# Fitting an antibody to ferredoxin:thioredoxin reductase

The surface this antibody Fv covered on a Spirochaetaceae ferredoxin:thioredoxin reductase was mostly loops, bordered by helices. It offered a hydrophobic patch, an acidic loop with exposed backbone, and a charged C-terminal tail.

Target sequence: MKQRTVEETQHFIDKAARHYGWVPVGDAQFRQRIAQGLTDNVNRYGYYLCPCRDGEGLRQEDRDIICPCTYAAPDIADYGQCFCGLFLSPEKSREGGDVSQIPERRPLER

Starting antibody: VH: EVQLQQSGAELVKAGASVKLSCPASGLKSDSLGIHWVKQRPEQGLEWIGRIVIENGITKFDPKFQGKATITADTSSNTAYLQLSSLTSEDTAVYYCARVTHSALKYWGQGTTLTVSS VL: DIQMTQSSSSFSVSLGDRVTITCKATEDFFFGHAWYQQKPGSAPRLLISGSGALLTGVPSRFSGSGSGKDYTLSITSLQTEDVATYYCQQFDFGMRTFGGGTKLEIK

Backbone model:
């Protein structure tokens, strides 16, 4: 099967959040937009490339930004949200769960 | 330092096609995406699309689908922009650029395309 | 309106001025933005990426801020070499959109 659906991606998001102890963002329209971006990327590149970053389109070059990205845990610890705003800490979710732009933790050059 | 050496200026008749080149050299493969940006005289910048050189995967701004074709040659590490059915609206400087994260950090010098009637 | 996001197409400025250029996006792209400087005859130069990180070699008098749809580029003490056209850029799920540009001109 070559194509993923956005519904399958929504299930992936819930599963990843449960695994790490995070809460998916509550704004359904925003969550759907991120899920669609992830779906487009997995169908284009073969993996859930972060839609909020410009990846190389090669799995080994993009390993750190395959959702959930390696930066998600420290960003959630520091800001209550990951860079894309898809995953929140339970505390931030209880406080209203509004997302905002946070600093890019990924090194500009590697 | 990353170097993007674009092909020289082109003067082409309306209705024809043109193929612009962007040989790339420099940093490691972690930034192999080549982007194309159009700038018409006295106008702003317009992103056309990009290609991942190694696997040929492309993405385009919808307004350029059908107008622009982006290809690559992995052996020469070169990206190409082909523009078809040229009109005066295609007269512009065309830049190739490489991304770092979400921004275009490395830019070629630009190729001036002039479309004559 | 993306091209109107940069307050106006030109500013008349004096050396030493504090200059603020505003960019307003038509879509929420709060994951990635950038500011570019372009001098006549040259390719754009990336100044600021992400939520305000300055690129190596960019003078500290440049700063960027903003979130959601509203972004600013500030120059705290304008120098002669800062006279240029400035573009903002939105990155949104693999798509890039540039603002219409703001040209700084000496009074």
């Amino acid at each position: 099967m070559k194509q993923r659906t956005v519904e399958e991606t929504q299930h992936f998001i819930d599963k990843a959040a449960r695994h790490y102890g995070w809460v998916p963002v509550g704004d359904a329209q925003f969550r759907q937009r991120i899920a669609q971006g992830l779906t487009d990327n997995v169908n284009r590149y073969g993996y859930y490339l972060c839609p909020c970053r410009d990846g190389e389109g090669l799995r080994q070059e993009d390993r750190d930004i395959i959702c959930p990205c390696t930066y998600a845990a420290p960003d959630i610890a520091d800001y209550g949200q990951c860079f894309c705003g898809l995953f929140l800490s339970p505390e931030k979710s209880r406080e209203g769960g509004d997302v905002s732009q946070i600093p890019e933790r990924r090194p500009l050059e590697r | 330092e990353v170097q993007l050496q674009q092909s020289g200026a082109e003067l082409v008749k309306a209705g024809a096609s043109v193929k612009l080149s962007c040989p790339a050299s420099g940093l490691k493969s972690d930034s192999l995406g080549i982007h194309w940006v159009k700038q018409r005289p006295e106008q702003g910048l317009e992103w056309i699309g990009r290609i991942v050189i190694e696997n040929g995967i492309t993405k385009f701004d919808p307004k350029f689908q059908g107008k622009a074709t982006i290809t690559a040659d992995t052996s020469s590490n070169t990206a190409y922009l082909q523009l078809s059915s040229l009109t005066s609206e295609d007269t512009a400087v065309y830049y190739c650029a490489r991304v770092t994260h979400s921004a275009l950090k490395y830019w070629g010098q630009g190729t001036t395309l002039t479309v004559s009637s | 309106d993306i091209q109107m996001t940069q307050s106006s197409s030109s500013f008349s400025v004096s050396l030493g001025d504090r200059v603020t250029i505003t960019c307003k996006a038509t879509e929420d792209f709060f994951f990635g933005h950038a500011w570019y400087q372009q001098k006549p005859g040259s390719a754009p130069r990336l100044l600021i990426s992400g939520s305000g990180a300055l690129l190596t070699g960019v003078p500290s008098r440049f700063s960027g801020s903003g979130s959601g749809k509203d972004y600013t580029l500030s120059i705290t003490s304008l120098q002669t070499e800062d006279v240029a056209t400035y573009y903002c850029q939105q990155f949104d799920f693999g798509m890039r959109t540039f603002g219409g540009g703001t040209k700084l001109e000496i009074k």

All structures and binding effects here were computed, and none was tested experimentally. Each trial altered the current lead, the best design up to that point. Antibody residues are labelled heavy or light, and all others belong to the target. Numbering runs sequentially along each chain rather than following an antibody scheme.

## The hydrophobic patch and the acidic loop

Trial 1 paired heavy p.Val52Thr with light p.Phe31Trp. The valine had rested against target Leu58, and the phenylalanine against Ile34, Cys52, Phe83 and Cys84. The prediction flagged a possible affinity gain, and the pair became the current lead.

The threonine hydrogen-bonded to the backbone of target Glu56, while the tryptophan lay against Phe30, Cys52, Phe83 and Cys84 and bonded to the Phe83 backbone. Both added a hydrogen-bond donor near target backbone, so either may have helped.

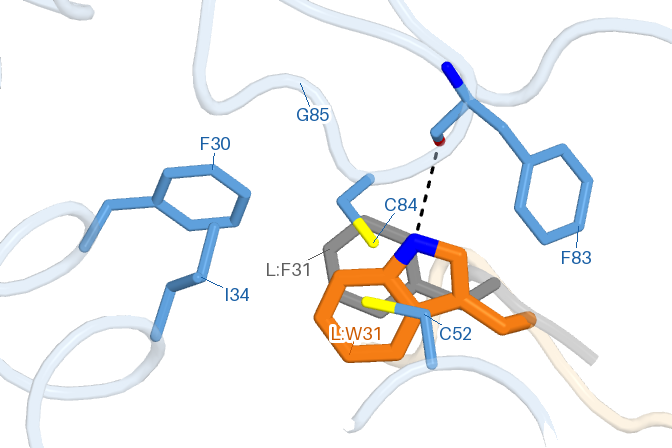
Light p.Phe31Trp near target Phe30, Ile34, Cys52, Phe83 and Cys84, with the old side chain gray, the new orange and target residues blue. Throughout, dashed lines are the polar contacts of just the one model drawn; the text counts only contacts that most of the models share.

Trial 2 combined heavy p.Arg50His and heavy p.Tyr106Phe. The arginine had bonded to the target's Glu56 backbone, and the tyrosine had grazed Glu109. This variant's affinity was estimated to be lower than the current lead's.

The histidine bonded to target Tyr45 instead, the phenylalanine found no lasting partner, and heavy Leu32 left Glu56. Losses around either glutamate may have been responsible.

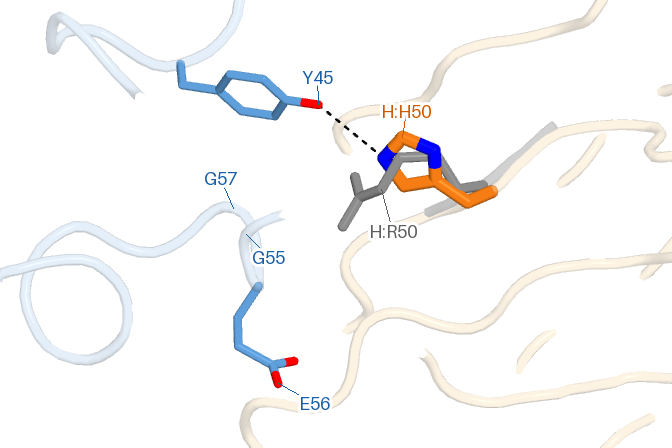
Heavy p.Arg50His near target Tyr45, Gly55, Glu56 and Gly57.

Trial 3 altered the binder by heavy p.Gly33Ala, in CDR-H1, where the glycine's backbone had hydrogen-bonded to target Glu56. Its predicted grip tightened, and the substitution was kept.

Alanine preserved that bond and also pressed against Glu56. Its methyl group probably filled a small gap.

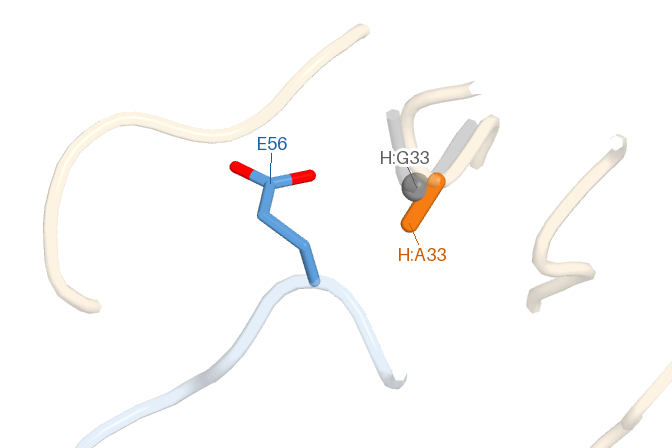
Heavy p.Gly33Ala beside target Glu56.

## The tail and the rim

Trial 4 made heavy p.His101Gly in CDR-H3. The histidine had lain along target Glu104, Arg106, Pro107 and Leu108, bonding to the tail's backbone. Carrying glycine, the antibody was predicted to bind like the current lead, which stayed in place.

Glycine only brushed target Asp54 and Leu108. Light-chain contacts rearranged, including a new one from light Ser49 to Leu108, and may have compensated.

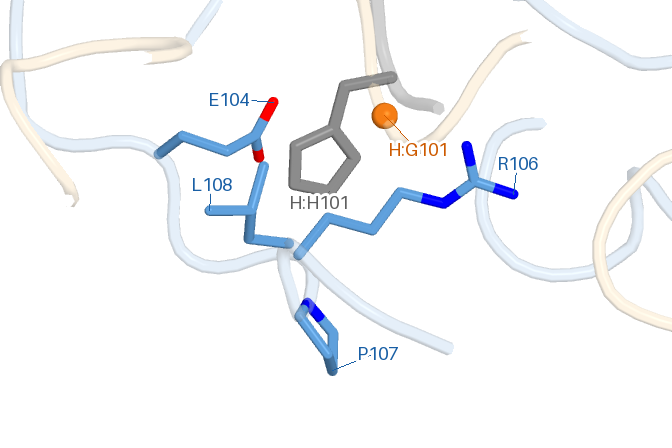
Heavy p.His101Gly near target Glu104, Arg106, Pro107 and Leu108.

Trial 5 introduced light p.Phe30Leu in CDR-L1, whose ring had touched target Phe30, Cys84 and Val99 through Gln101. Modelled binding held, and the substitution was set aside.

The leucine made only a backbone hydrogen bond to target Gln101, but neighbouring light Phe29 took up contact with target Phe30 and Val99, perhaps covering for the missing ring.

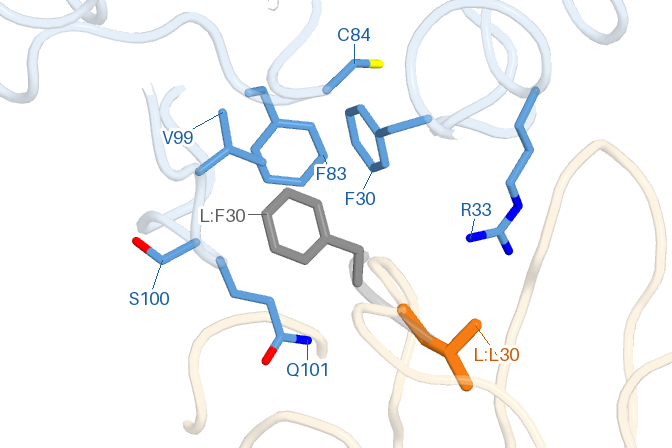
Light p.Phe30Leu near target Phe30, Cys84, Val99, Ser100 and Gln101.

Trial 6 joined heavy p.Asp30Glu with heavy p.Leu32Ile. The aspartate had sat near the like-charged target Glu61, and the leucine against Glu56. The pair was flagged as probably neutral for predicted affinity and was not kept.

The new glutamate made no stable contact, and the isoleucine scarcely reached Glu56. Reduced repulsion may have offset poorer packing.

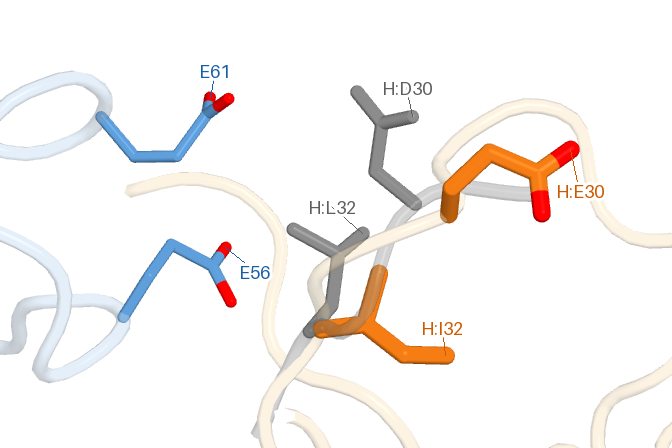
Heavy p.Asp30Glu and p.Leu32Ile near target Glu56 and Glu61.

## Around CDR-L3 and CDR-H2

Trial 7 tested heavy p.Lys105Arg with light p.Phe93Gly. The lysine had formed a salt bridge with target Glu109, while the phenylalanine had covered Arg33, Ile34, Gly37, Pro51 and Cys52. Estimated affinity was close to that of the current lead, which remained.

Arginine kept the bridge, and glycine bonded backbone to backbone with target Pro51, while light Trp31 lost its hydrogen bond. These contacts did not explain why removing the ring was tolerated.

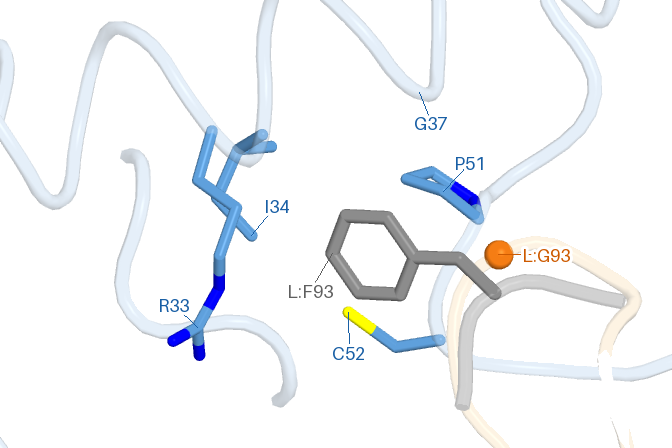
Light p.Phe93Gly near target Arg33, Ile34, Gly37, Pro51 and Cys52.

Trial 8 changed the binder by heavy p.Thr52Ile and light p.Phe91Tyr. The threonine had bonded to the target's Glu56 backbone and touched Leu58, and the phenylalanine had leaned on Arg53 and Asp54. The modelled grip loosened sharply.

The tyrosine added hydrogen bonds to target Asp54 and the Arg53 backbone. Isoleucine touched Glu56 but had no hydroxyl to bond with, and heavy Ala33 and heavy Arg50 also lost their bonds there. That disrupted network was a plausible cause, although the cost of accommodating tyrosine's hydroxyl could not be excluded.

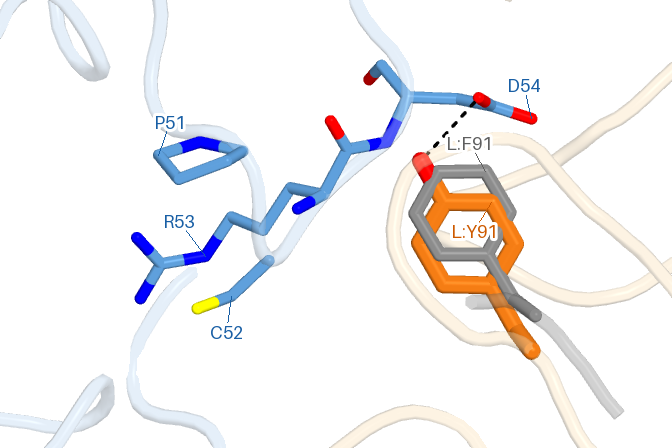
Light p.Phe91Tyr near target Pro51, Cys52, Arg53 and Asp54.

Trial 9 brought together light p.Thr56Ile and light p.Phe91Ser. The threonine had skimmed target Glu109, and the ring had met Arg53 and Asp54. Carrying both substitutions, the antibody was expected to bind worse than the current lead.

Isoleucine had no consistent partner, and serine hardly reached Asp54. Losing the ring's broad surface seemed the likelier cause, though neither substitution was tested alone.

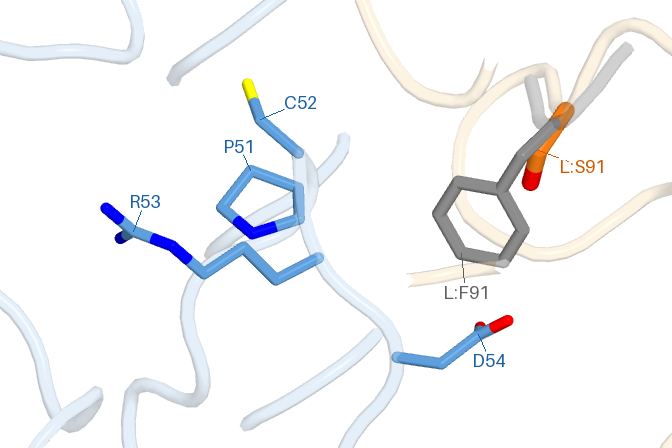
Light p.Phe91Ser near target Pro51, Cys52, Arg53 and Asp54.

Trial 10 paired heavy p.Arg50Thr with light p.Phe93Gln. The arginine had touched target Tyr45 and bonded to the Glu56 backbone, and the phenylalanine had spanned the Arg33 helix, Pro51 and Cys52. Predicted binding held steady, and neither was adopted.

Threonine lost contact with the target, whereas glutamine lay against Arg33 and Pro51 and bonded to their backbones. Either these effects balanced or the arginine contributed little.

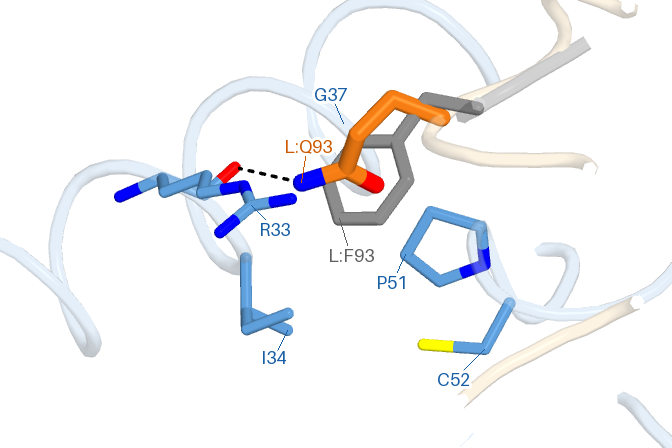
Light p.Phe93Gln near target Arg33, Ile34, Gly37, Pro51 and Cys52.

Trial 11 combined heavy p.Ser31Trp and heavy p.Lys59Arg. The serine had grazed target Leu58, and the lysine had rested against the likewise positive Arg44. The prediction flagged little change in affinity, so the current lead stood.

Tryptophan merely brushed target Glu56. The arginine gained a salt bridge to Asp40 and a hydrogen bond to Asn41 but stayed beside Arg44. Lingering repulsion, or the loss of light Trp31's hydrogen bond, may have cancelled any benefit.

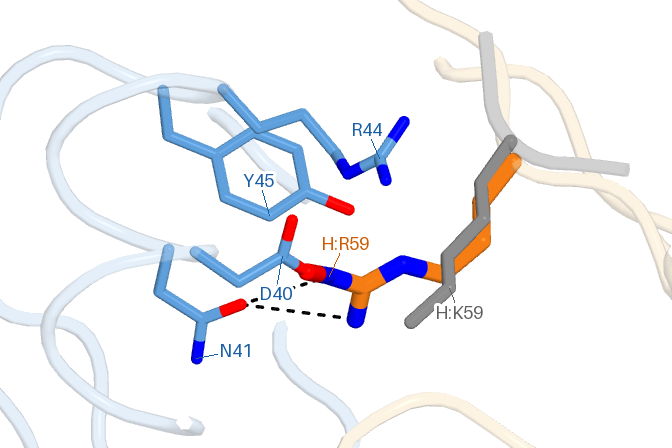
Heavy p.Lys59Arg near target Asp40, Asn41, Arg44 and Tyr45.

## Across the tail, patch and loop

Trial 12 revisited heavy p.His101Gly and light p.Phe30Leu together. The histidine had followed the target's tail, and the phenylalanine had reached from target Phe30 and Cys84 to Gln101. The variant's affinity was estimated to be near the current lead's, and it went no further.

Glycine grazed target Asp54, and leucine's backbone bonded to Gln101. As in the separate trials, both rings appeared dispensable.

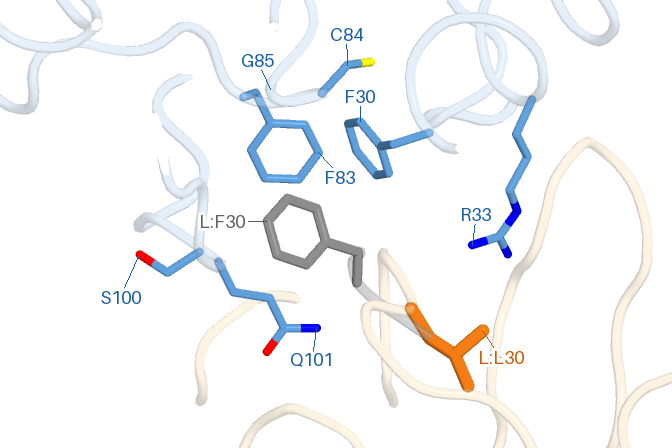
Light p.Phe30Leu near target Phe30, Cys84, Ser100 and Gln101.

Trial 13 modified the binder with heavy p.Arg50Lys and light p.Leu55Val. The arginine had engaged target Tyr45 and the Glu56 backbone, and the leucine had lightly met Leu108 and Glu109. The computed grip stayed about as it was, and the current lead was retained.

Lysine formed a salt bridge with target Asp54, possibly replacing the arginine's contribution. Valine gave up contacts that were already faint.

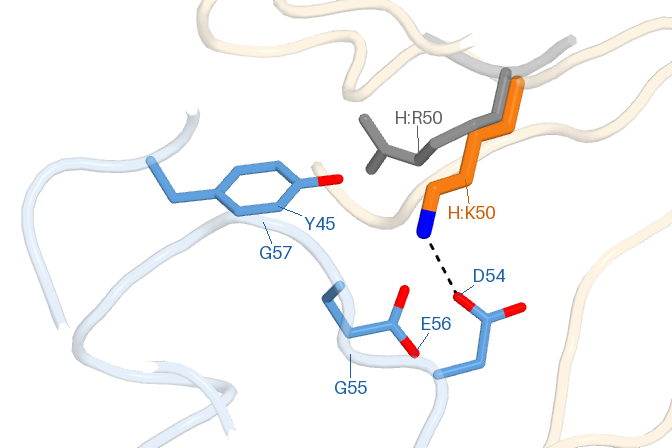
Heavy p.Arg50Lys near target Tyr45, Asp54 and Glu56.

Trial 14 made light p.Trp31Val and light p.Arg96Asn. The tryptophan had covered the hydrophobic patch and bonded to the target's Phe83 backbone, and the arginine had formed a salt bridge with Asp54. With this pair, the antibody was predicted to bind more weakly than the current lead.

Valine only skimmed target Gln101, and asparagine scarcely met Asp54. Heavy His35 and heavy Arg50 picked up Asp54, suggesting that the vacated patch mattered, although the two losses were not separated.

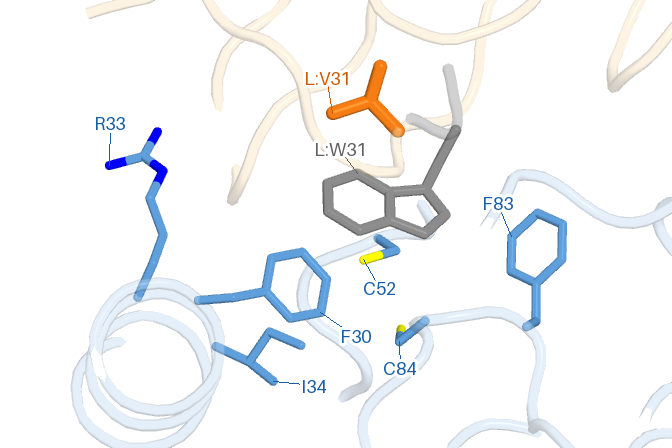
Light p.Trp31Val near target Phe30, Ile34, Cys52, Phe83 and Cys84.

Trial 15 coupled heavy p.Val99His with light p.Phe30Leu. The valine had touched target Asp54, and the phenylalanine target Phe30, Cys84 and Val99 through Gln101. Predicted binding improved, making this the current lead.

The histidine stayed against target Asp54 and bonded to the backbones of Asp54 and Gly55, while leucine touched target Phe30, Val99 and Ser100. Elsewhere, heavy Lys28, heavy Ser29 and heavy Arg50 gained contacts. Since the leucine alone had been neutral, histidine's polar ring probably made the difference, at least alongside that leucine.

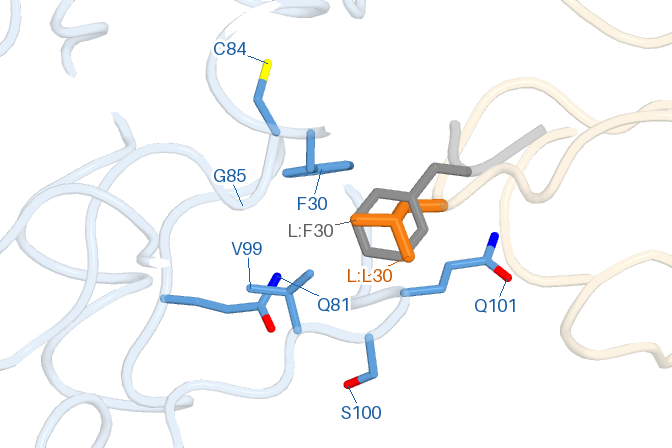
Light p.Phe30Leu near target Phe30, Cys84, Val99, Ser100 and Gln101.

Trial 16 paired heavy p.Lys28Thr with light p.Ser51Thr. The lysine had lain against target Arg110, and the serine against Gln101. The pair was flagged as unlikely to shift computed affinity and was left out.

Heavy Thr28 drew back from Arg110, while light Thr51 hydrogen-bonded to Gln101, plausibly an even trade.

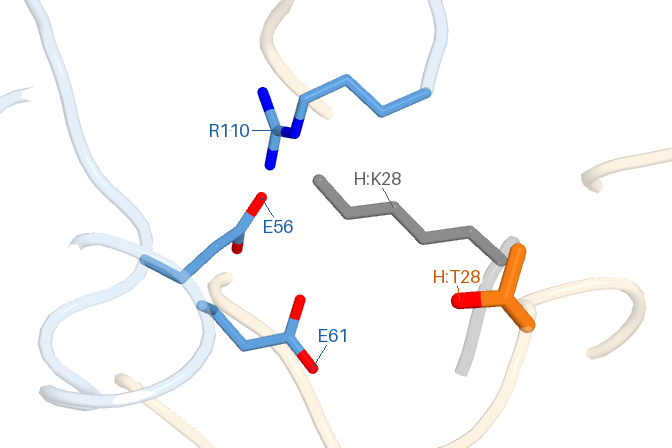
Heavy p.Lys28Thr near target Glu56, Glu61 and Arg110.

## The whole interface

The best design came from trial 15 and carried heavy p.Gly33Ala, p.Val52Thr and p.Val99His with light p.Phe30Leu and p.Phe31Trp. It was predicted to bind far better than the starting antibody, with a confidently modelled interface.

Final antibody: VH: EVQLQQSGAELVKAGASVKLSCPASGLKSDSLAIHWVKQRPEQGLEWIGRITIENGITKFDPKFQGKATITADTSSNTAYLQLSSLTSEDTAVYYCARHTHSALKYWGQGTTLTVSS VL: DIQMTQSSSSFSVSLGDRVTITCKATEDFLWGHAWYQQKPGSAPRLLISGSGALLTGVPSRFSGSGSGKDYTLSITSLQTEDVATYYCQQFDFGMRTFGGGTKLEIK

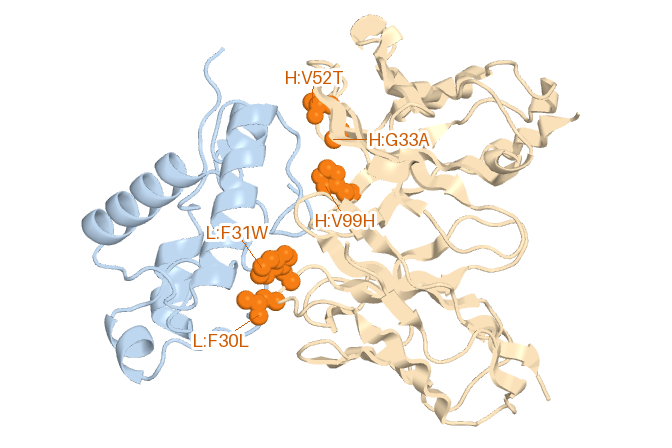
The final complex, with the target pale blue, the binder pale orange and side chains that differ from the start as orange spheres.

The predictions favored hydrogen bonds to the target's backbone from Asp54 to Glu56, supplied by histidine at heavy 99 and threonine at heavy 52, with a small alanine at heavy 33. They also favored designs with tryptophan at light 31 over the hydrophobic patch, phenylalanine at light 91 against target Arg53 and Asp54, and arginine at light 96 opposite Asp54's charge. Of these, only the alanine was tested alone.

Heavy 101 and light 30 tolerated smaller residues despite their broad contacts, as did light 93 in paired trials. Heavy 50 gave mixed results, and an added salt bridge from heavy 59 brought no net predicted gain. The changes to avoid, on this modelled evidence, were those that broadly undid the hydrogen bonding around target Glu56 or stripped the aromatic rings from light 31 and light 91.